Mutations in a minibinder against a phosphomevalonate dehydratase small subunit-like domain

The target was a phosphomevalonate dehydratase small subunit-like domain-containing protein from Burkholderiales.

Target sequence: MNRDLPVLRALRSLPDKVVGEALVSNDAISMRYDVDASTGKVVRPSHDLYGQSISGKVLIFKNTKGGVATGWALLNLKSRGTAPIALVCDTTNPVFVQGAALAGLPIMDGFRESPRSAVRTGDVVELDGISGELKVLRRGAGGQ

Starting binder sequence: EKISTKEARKRLKKLLKELPEELKKIIKEHKKEGTSEEELEEKLEKATEKNAKKVMKAVEKYEPE

Predicted structure:
């Protein structure tokens, strides 16, 4: 309902369009080592999402860790039904973008303003991979 | 050079279809030649990375509408 809700523009994005609940991390994520593929839960105790599931979320984070394995891990999550529905990163790398594309997941990076600072966990966001827009549709106002 | 979103999706589909075919070829060659598992893993990684760079370039070339 706030008319000043953020609208951000990515320099790189994959089609298509999704609406979902944001889950925001200020850390990097290893899809292979930080996430339990059967539950989608973050299992590294030092990670700021520890104990939370990325499944079905618009996942917003710094970047991925690891090489080729990170793309394969993303495909494994998709095949198990525990993957995010979209990925929003400060930066990406080729193998992660390839993994997202193979999994049919929209992915964005190259924002002028960091999506991690503009979007809060629980916000409902629209990610339009065709236009490159990321919009907060409404805040996840815990109890508002 | 910029291309349409439709053309970019077509190129992406082609690249993503090519990767499994390339990996199968590498695995077949490994079985025929009897190379080490370490050597197989290295070849699979390199092929995946090469395809991924092409995917990234294809994503960078289209102009979102």
């Amino acid at each position: 309902m706030n008319r000043d809700l953020p609208v951000l523009r990515a320099l790189r994005s994959l089609p298509d369009k999704v609406v979902g609940e944001a889950l925001v991390s200020n850390d990097a994520i290893s899809m292979r080592y930080d996430v339990d593929a059967s539950t989608g839960k973050v299992v590294r105790p030092s990670h700021d999402l520890y104990g939370q599931s990325i499944s079905g979320k618009v996942l917003i984070f710094k970047n991925t860790k690891g090489g080729v394995a990170t793309g394969w891990a993303l495909l494994n999550l998709k095949s198990r039904g525990t993957a995010p529905i979209a990925l929003v990163c400060d930066t990406t790398n080729p193998v992660f973008v390839q993994g997202a594309a193979l999994a049919g997941l929209p992915i964005m990076d190259g924002f002028r303003e960091s999506p991690r600072s503009a979007v809060r966990t629980g916000d409902v966001v629209e990610l339009d991979g065709i236009s490159g827009e990321l919009k907060v549709l409404r805040r996840g106002a815990g109890g508002q | 050079e910029k291309i349409s979103t439709k053309e970019a999706r077509k190129r992406l589909k082609k690249l993503l279809k090519e990767l499994p075919e390339e990996l199968k070829k590498i695995i077949k060659e490994h079985k025929k030649e009897g190379t080490s598992e370490e050597e197989l893993e290295e070849k699979l990684e390199k092929a995946t990375e090469k395809n991924a760079k092409k995917v990234m370039k294809a994503v960078e070339k289209y102009e979102p509408e």

All structures and outcomes below were predicted by computation, and none was measured in an experiment.

1. The first candidate carried Leu16→Ala in the binder's first helix, where leucine had rested against target Ala101 and Leu102. With this mutation in place, predicted binding was weaker than for the starting design, which remained the reference. The candidate could not be placed reliably on the target. Alanine was probably too short to cover this hydrophobic patch.

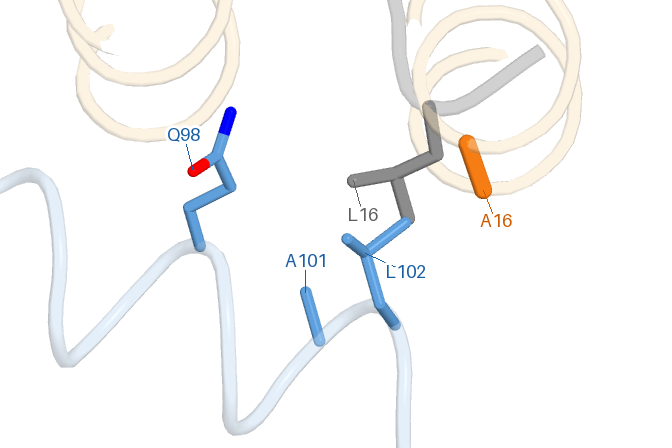
Binder Leu16→Ala, with the old side chain in gray, the new one in orange, and target Gln98, Ala101 and Leu102 in blue. In every panel, a dashed line is a polar contact in that particular model; some don't hold up in repeat predictions, and the text doesn't count them.

2. Glu49→Pro replaced a residue in the binder's second helix that had packed against target Val68. In this binder, the mutation sharply reduced predicted binding. No dependable binding mode emerged. Proline lacks the backbone amide hydrogen that a helix relies on, so it may have distorted the helix that supplied most of the interface.

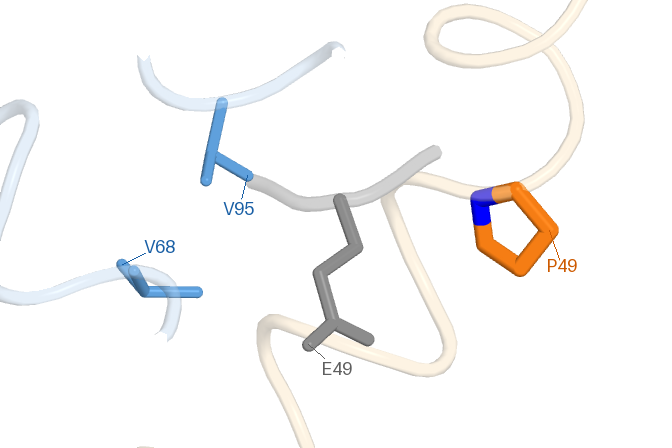
Binder Glu49→Pro, overlaid on the reference pose, beside target Val68 and Val95.

3. Leu16→Phe/Glu45→Asp/Val55→Ile altered both binder helices. Leu16 had contacted target Ala101 and Leu102, Glu45 target Val68, and Val55 target Gln98. Given these mutations, the binder was expected to bind the target far worse. Its placement was uncertain, leaving no contacts to interpret. A bulky ring, a shortened acid or a larger branched side chain could each have disturbed the fit, but their effects were not separated.

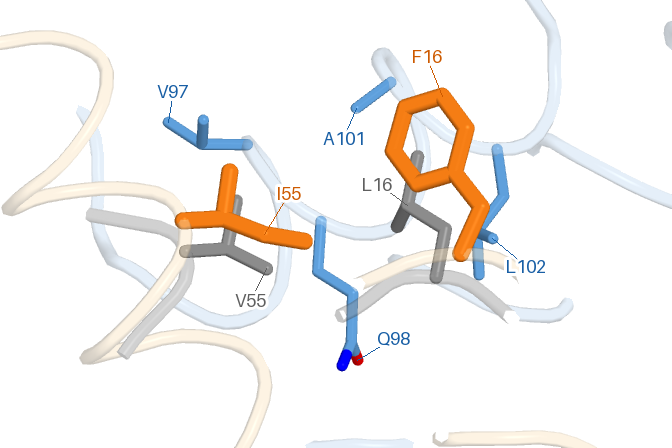
Binder Leu16→Phe and Val55→Ile with target Val97, Gln98, Ala101 and Leu102.

4. Met56→Leu changed a second-helix residue that had nestled among target Arg12, Asn93, Pro94 and Val97. It yielded a binder predicted to grip the target less firmly than the reference did. The complex was not modelled with confidence. Both residues are hydrophobic, so shape may have mattered: flexible, unbranched methionine can follow a surface that the shorter, forked leucine cannot.

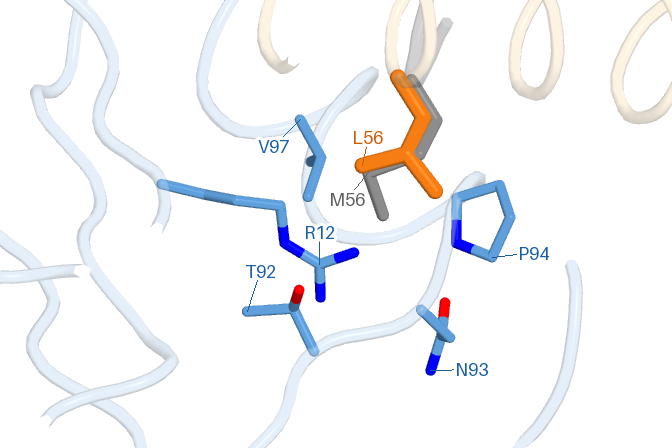
Binder Met56→Leu among target Arg12, Thr92, Asn93, Pro94 and Val97.

5. Asn51→Leu replaced a second-helix residue that had formed a hydrogen bond with target Gln98. With leucine in place, computed binding was much weaker than for the reference. No trustworthy pose was found. Leucine is close to asparagine in size, but its side chain cannot form hydrogen bonds, which suggested that target Gln98 needed a polar partner here.

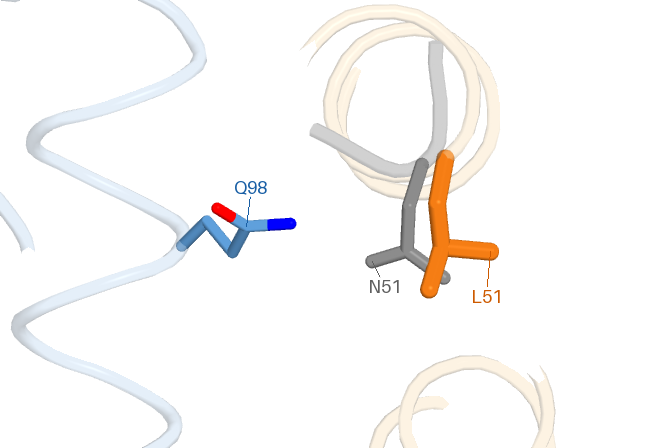
Binder Asn51→Leu, overlaid on the reference pose, next to target Gln98.

6. Glu60→Asp shortened an acidic residue near the end of the second helix, where glutamate had both packed against target Arg12 and formed a salt bridge with it. The mutation boosted predicted binding, and this candidate became the reference. Binder Asp60 kept the salt bridge without the packing. The shorter side chain may have paired with the arginine at a smaller cost in flexibility.

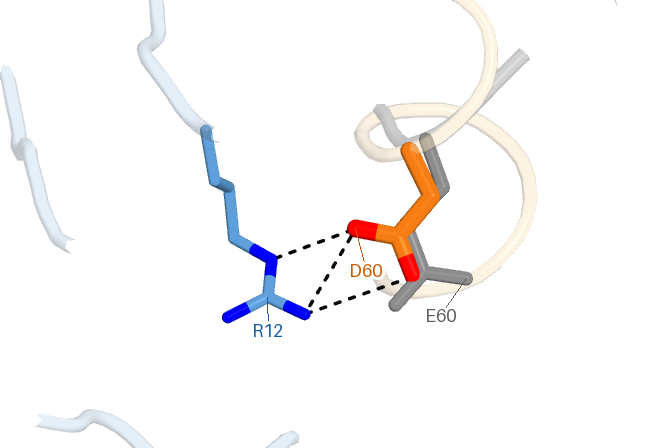
Binder Glu60→Asp next to target Arg12.

7. Leu16→Ala was tried again, now alongside Asp60, with the binder's leucine still lying against target Ala101 and Leu102 beforehand. Given this mutation, the binder was predicted to bind far worse than the reference. Ala16 only grazed target Leu102. The loss in both backgrounds supported the idea that this position needed enough hydrophobic reach to meet the target helix.

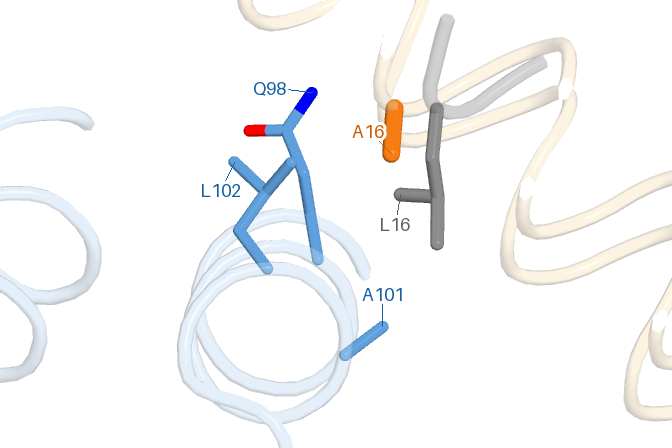
Binder Leu16→Ala with target Gln98, Ala101 and Leu102.

8. Ala52→Gly removed a methyl group from the second helix, where alanine had sat against target Pro94, Val95 and Gln98. The resulting binder was modelled as gripping much less firmly than the reference. Gly52 made only faint contact with target Pro94 and Gln98. The methyl group probably filled a small space at the interface, and glycine may also have loosened the helix.

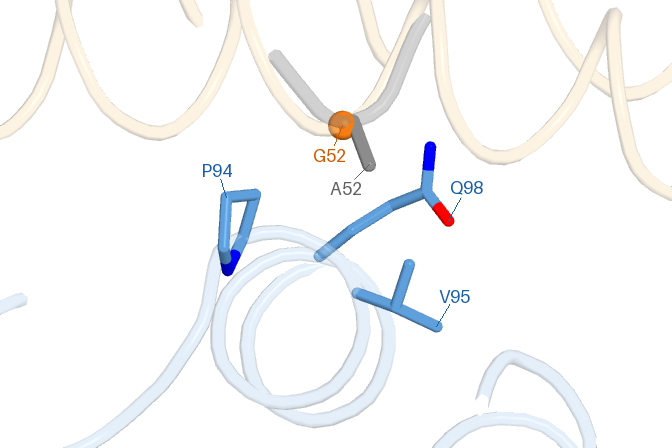
Binder Ala52→Gly facing target Pro94, Val95 and Gln98.

9. Thr48→Met lengthened a second-helix residue that had packed against target Val68 and made a backbone hydrogen bond to target Gln98. With methionine in place, predicted binding was far weaker than for the reference. The binder's position on the target was unresolved. The longer side chain may have prevented the close approach that the backbone hydrogen bond required.

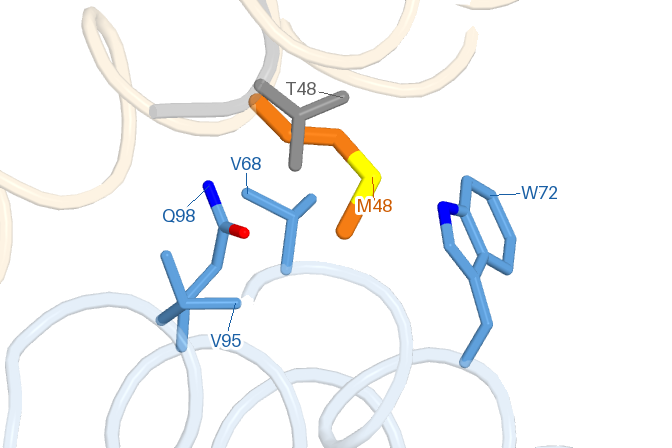
Binder Thr48→Met with target Val68, Trp72, Val95 and Gln98.

10. Leu12→Phe/Lys53→Gln/Glu63→Met spanned both binder helices and the C-terminal loop. Leu12 had lightly touched target Leu14, Lys53 had brushed target Pro94, and Glu63 had no consistent partner. Together the mutations greatly reduced predicted binding. Phe12 and Gln53 packed more fully against those same partners and Met63 made no lasting contact, while binder Val55 lost its packing on target Gln98. The new contacts may have shifted the binder at the expense of a more useful one, though no single mutation could be blamed.

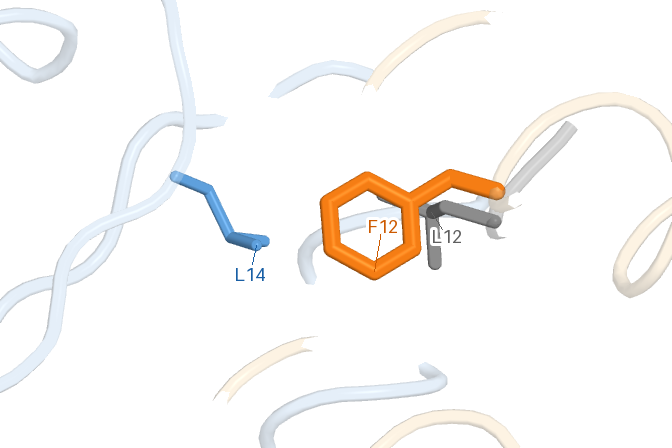
Binder Leu12→Phe next to target Leu14.

11. Tyr62→Phe removed a hydroxyl group in the binder's terminal loop, where the reference's tyrosine had leaned on target Pro15. Given this mutation, the binder was expected to bind the target better, and it became the reference, carrying Asp60 and Phe62. The new ring packed against both target Leu14 and Pro15. Without a polar tip to accommodate, it probably settled more easily on this nonpolar stretch.

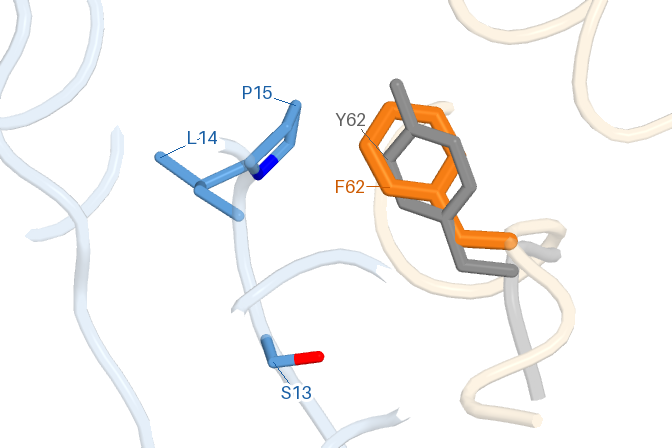
Binder Tyr62→Phe beside target Ser13, Leu14 and Pro15.

12. The next candidate combined Leu19→Met/Glu49→Gly/Pro64→Tyr. In the binder, first-helix Leu19 had skimmed target Gln98 and Leu102, Glu49 had packed against target Val68, and loop residue Pro64 had lain loosely by target Ala10, Leu11 and Ile130 to Gly132. The combination yielded a much less firm predicted grip than the reference's. No reliable complex was obtained. Glycine could have weakened the second helix and its contact with target Val68, as proline may have done earlier, but the other mutations could also have contributed.

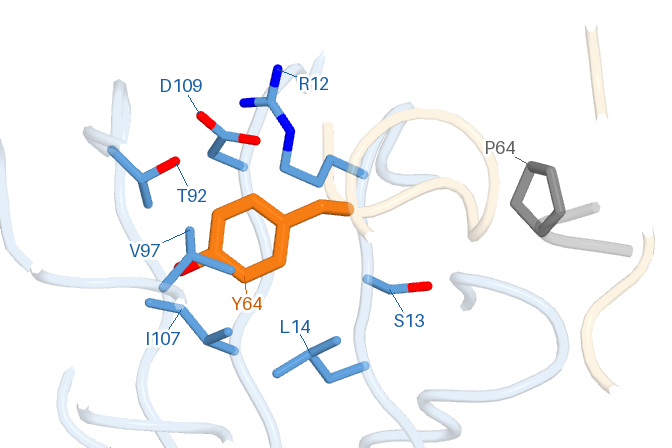
Binder Pro64→Tyr, overlaid on the reference pose, with target residues including Arg12, Ser13, Leu14 and Val97.

13. Thr5→Val changed a residue early in the first helix that had no persistent contact with the target. With valine in place, computed binding was weaker than for the reference. Val5 packed against target Ile130, and binder Arg9 gained a salt bridge with target Asp16. These apparently favorable contacts did not explain the result.

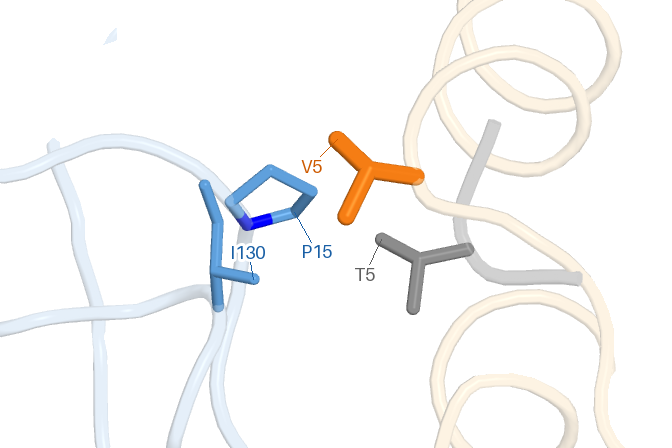
Binder Thr5→Val, with the reference binder overlaid on the new pose, near target Pro15 and Ile130.

14. Pro64→Met replaced the binder's loop proline, which had only glancing contact with target Ala10, Leu11 and Ile130 to Gly132. The mutation left predicted binding about the same, and the reference was kept. Met64 packed against target Leu11, Arg12, Ser13 and Ser131. Any benefit from this packing may have been offset by the loss of proline's rigidity.

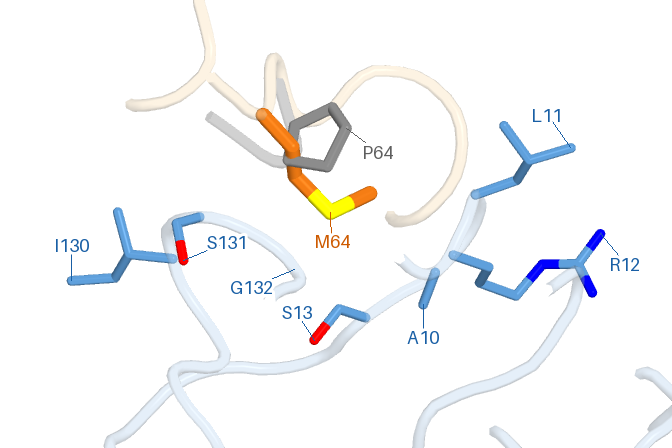
Binder Pro64→Met with target Ala10 to Ser13 and Ile130 to Gly132.

15. Leu19→Ser/Ala52→Thr/Glu63→Gln changed both helices and the loop. Binder Leu19 had grazed target Gln98 and Leu102, Ala52 had fitted against target Pro94, Val95 and Gln98, and Glu63 had just reached target Ile130. Given these mutations, the binder was predicted to bind far worse. Its pose could not be established. Threonine may have overfilled a space that glycine had underfilled, although its effect was not isolated from the other changes.

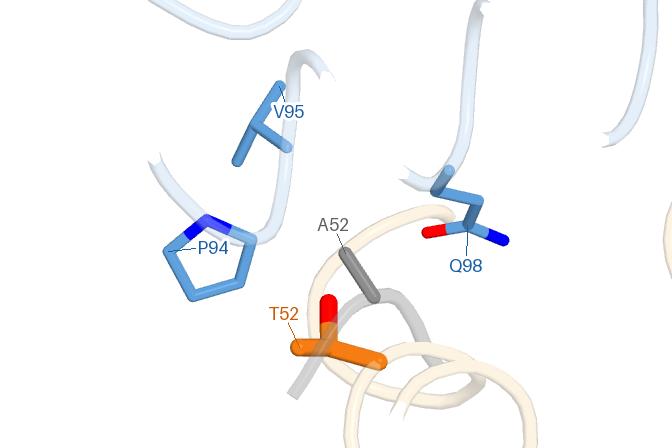
Binder Ala52→Thr facing target Pro94, Val95 and Gln98.

16. Ala8→Phe/Glu22→Lys/Pro64→Phe replaced two first-helix residues without stable target contacts, along with the proline that had brushed target Ala10, Leu11 and Ile130 to Gly132. This yielded a binder predicted to grip more firmly than the reference, and all three mutations were kept. Phe8 packed against target Leu14 and Pro15, Phe64 lay against target Ala10 to Ser13, Ser131 and Gly132, and Lys22 found no regular partner. Elsewhere in the binder, Arg9 gained a salt bridge with target Asp16, Ala52 a backbone hydrogen bond to target Gln98, and Glu65 packing on target Ile130, while Val59 lost its packing on target Leu14. The rings plausibly helped by covering more of the target's loops, but no mutation could be credited alone.

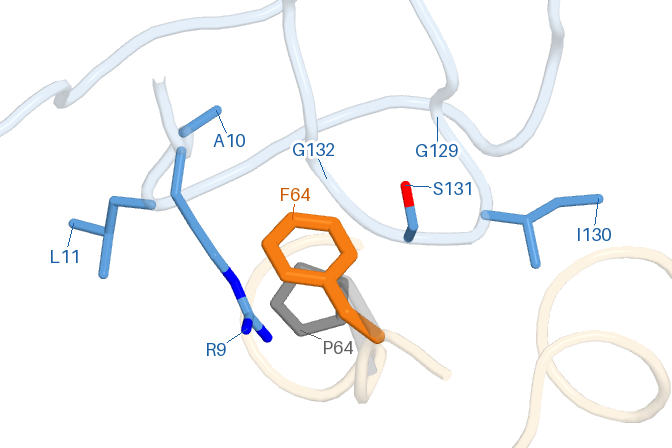
Binder Pro64→Phe with target Arg9 to Leu11 and Gly129 to Gly132.

Candidate 16 was the best design overall. It carried Ala8→Phe/Glu22→Lys/Glu60→Asp/Tyr62→Phe/Pro64→Phe and was predicted to bind far better than the starting design, with a confidently modelled interface.

Final binder sequence: EKISTKEFRKRLKKLLKELPEKLKKIIKEHKKEGTSEEELEEKLEKATEKNAKKVMKAVDKFEFE

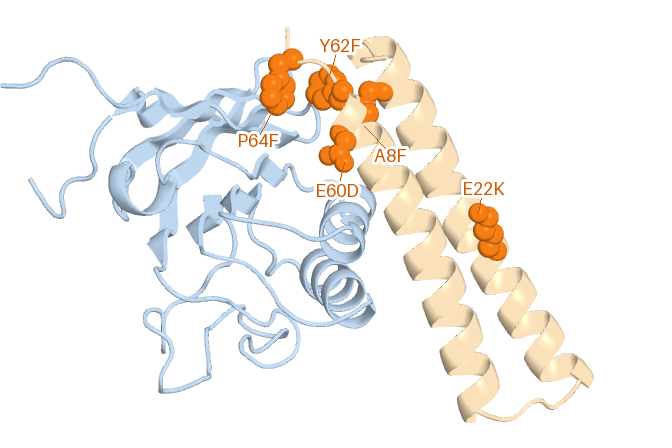
The whole final complex, with the target in pale blue, the binder in pale orange and the side chains that differ from the start as orange spheres.

The predictions favored a binder whose second helix fitted closely against target Val68 and the helical surface from Pro94 to Gln98. On the binder, that meant a compact threonine at 48, a hydrogen-bonding asparagine at 51, alanine's methyl group at 52 and a flexible methionine at 56. Target Gln98 appeared central, forming hydrogen bonds with binder positions 48, 51 and 52 in the final model. From the first helix, binder Leu16 supplied the hydrophobic reach to target Ala101 and Leu102.

The predicted gains lay around the target's loops. Aspartate was preferred to glutamate at binder position 60, opposite target Arg12, and phenylalanine to tyrosine at 62, by target Pro15. Phenylalanines at binder positions 8 and 64 were favored as part of a set with Lys22. The predictions argued against proline or glycine in the second helix's binding face, a trimmed side chain at 16, a long one at 48, and leucine at 51 or 56. Added packing alone, as with binder Val5 or Met64, was not enough to improve predicted binding.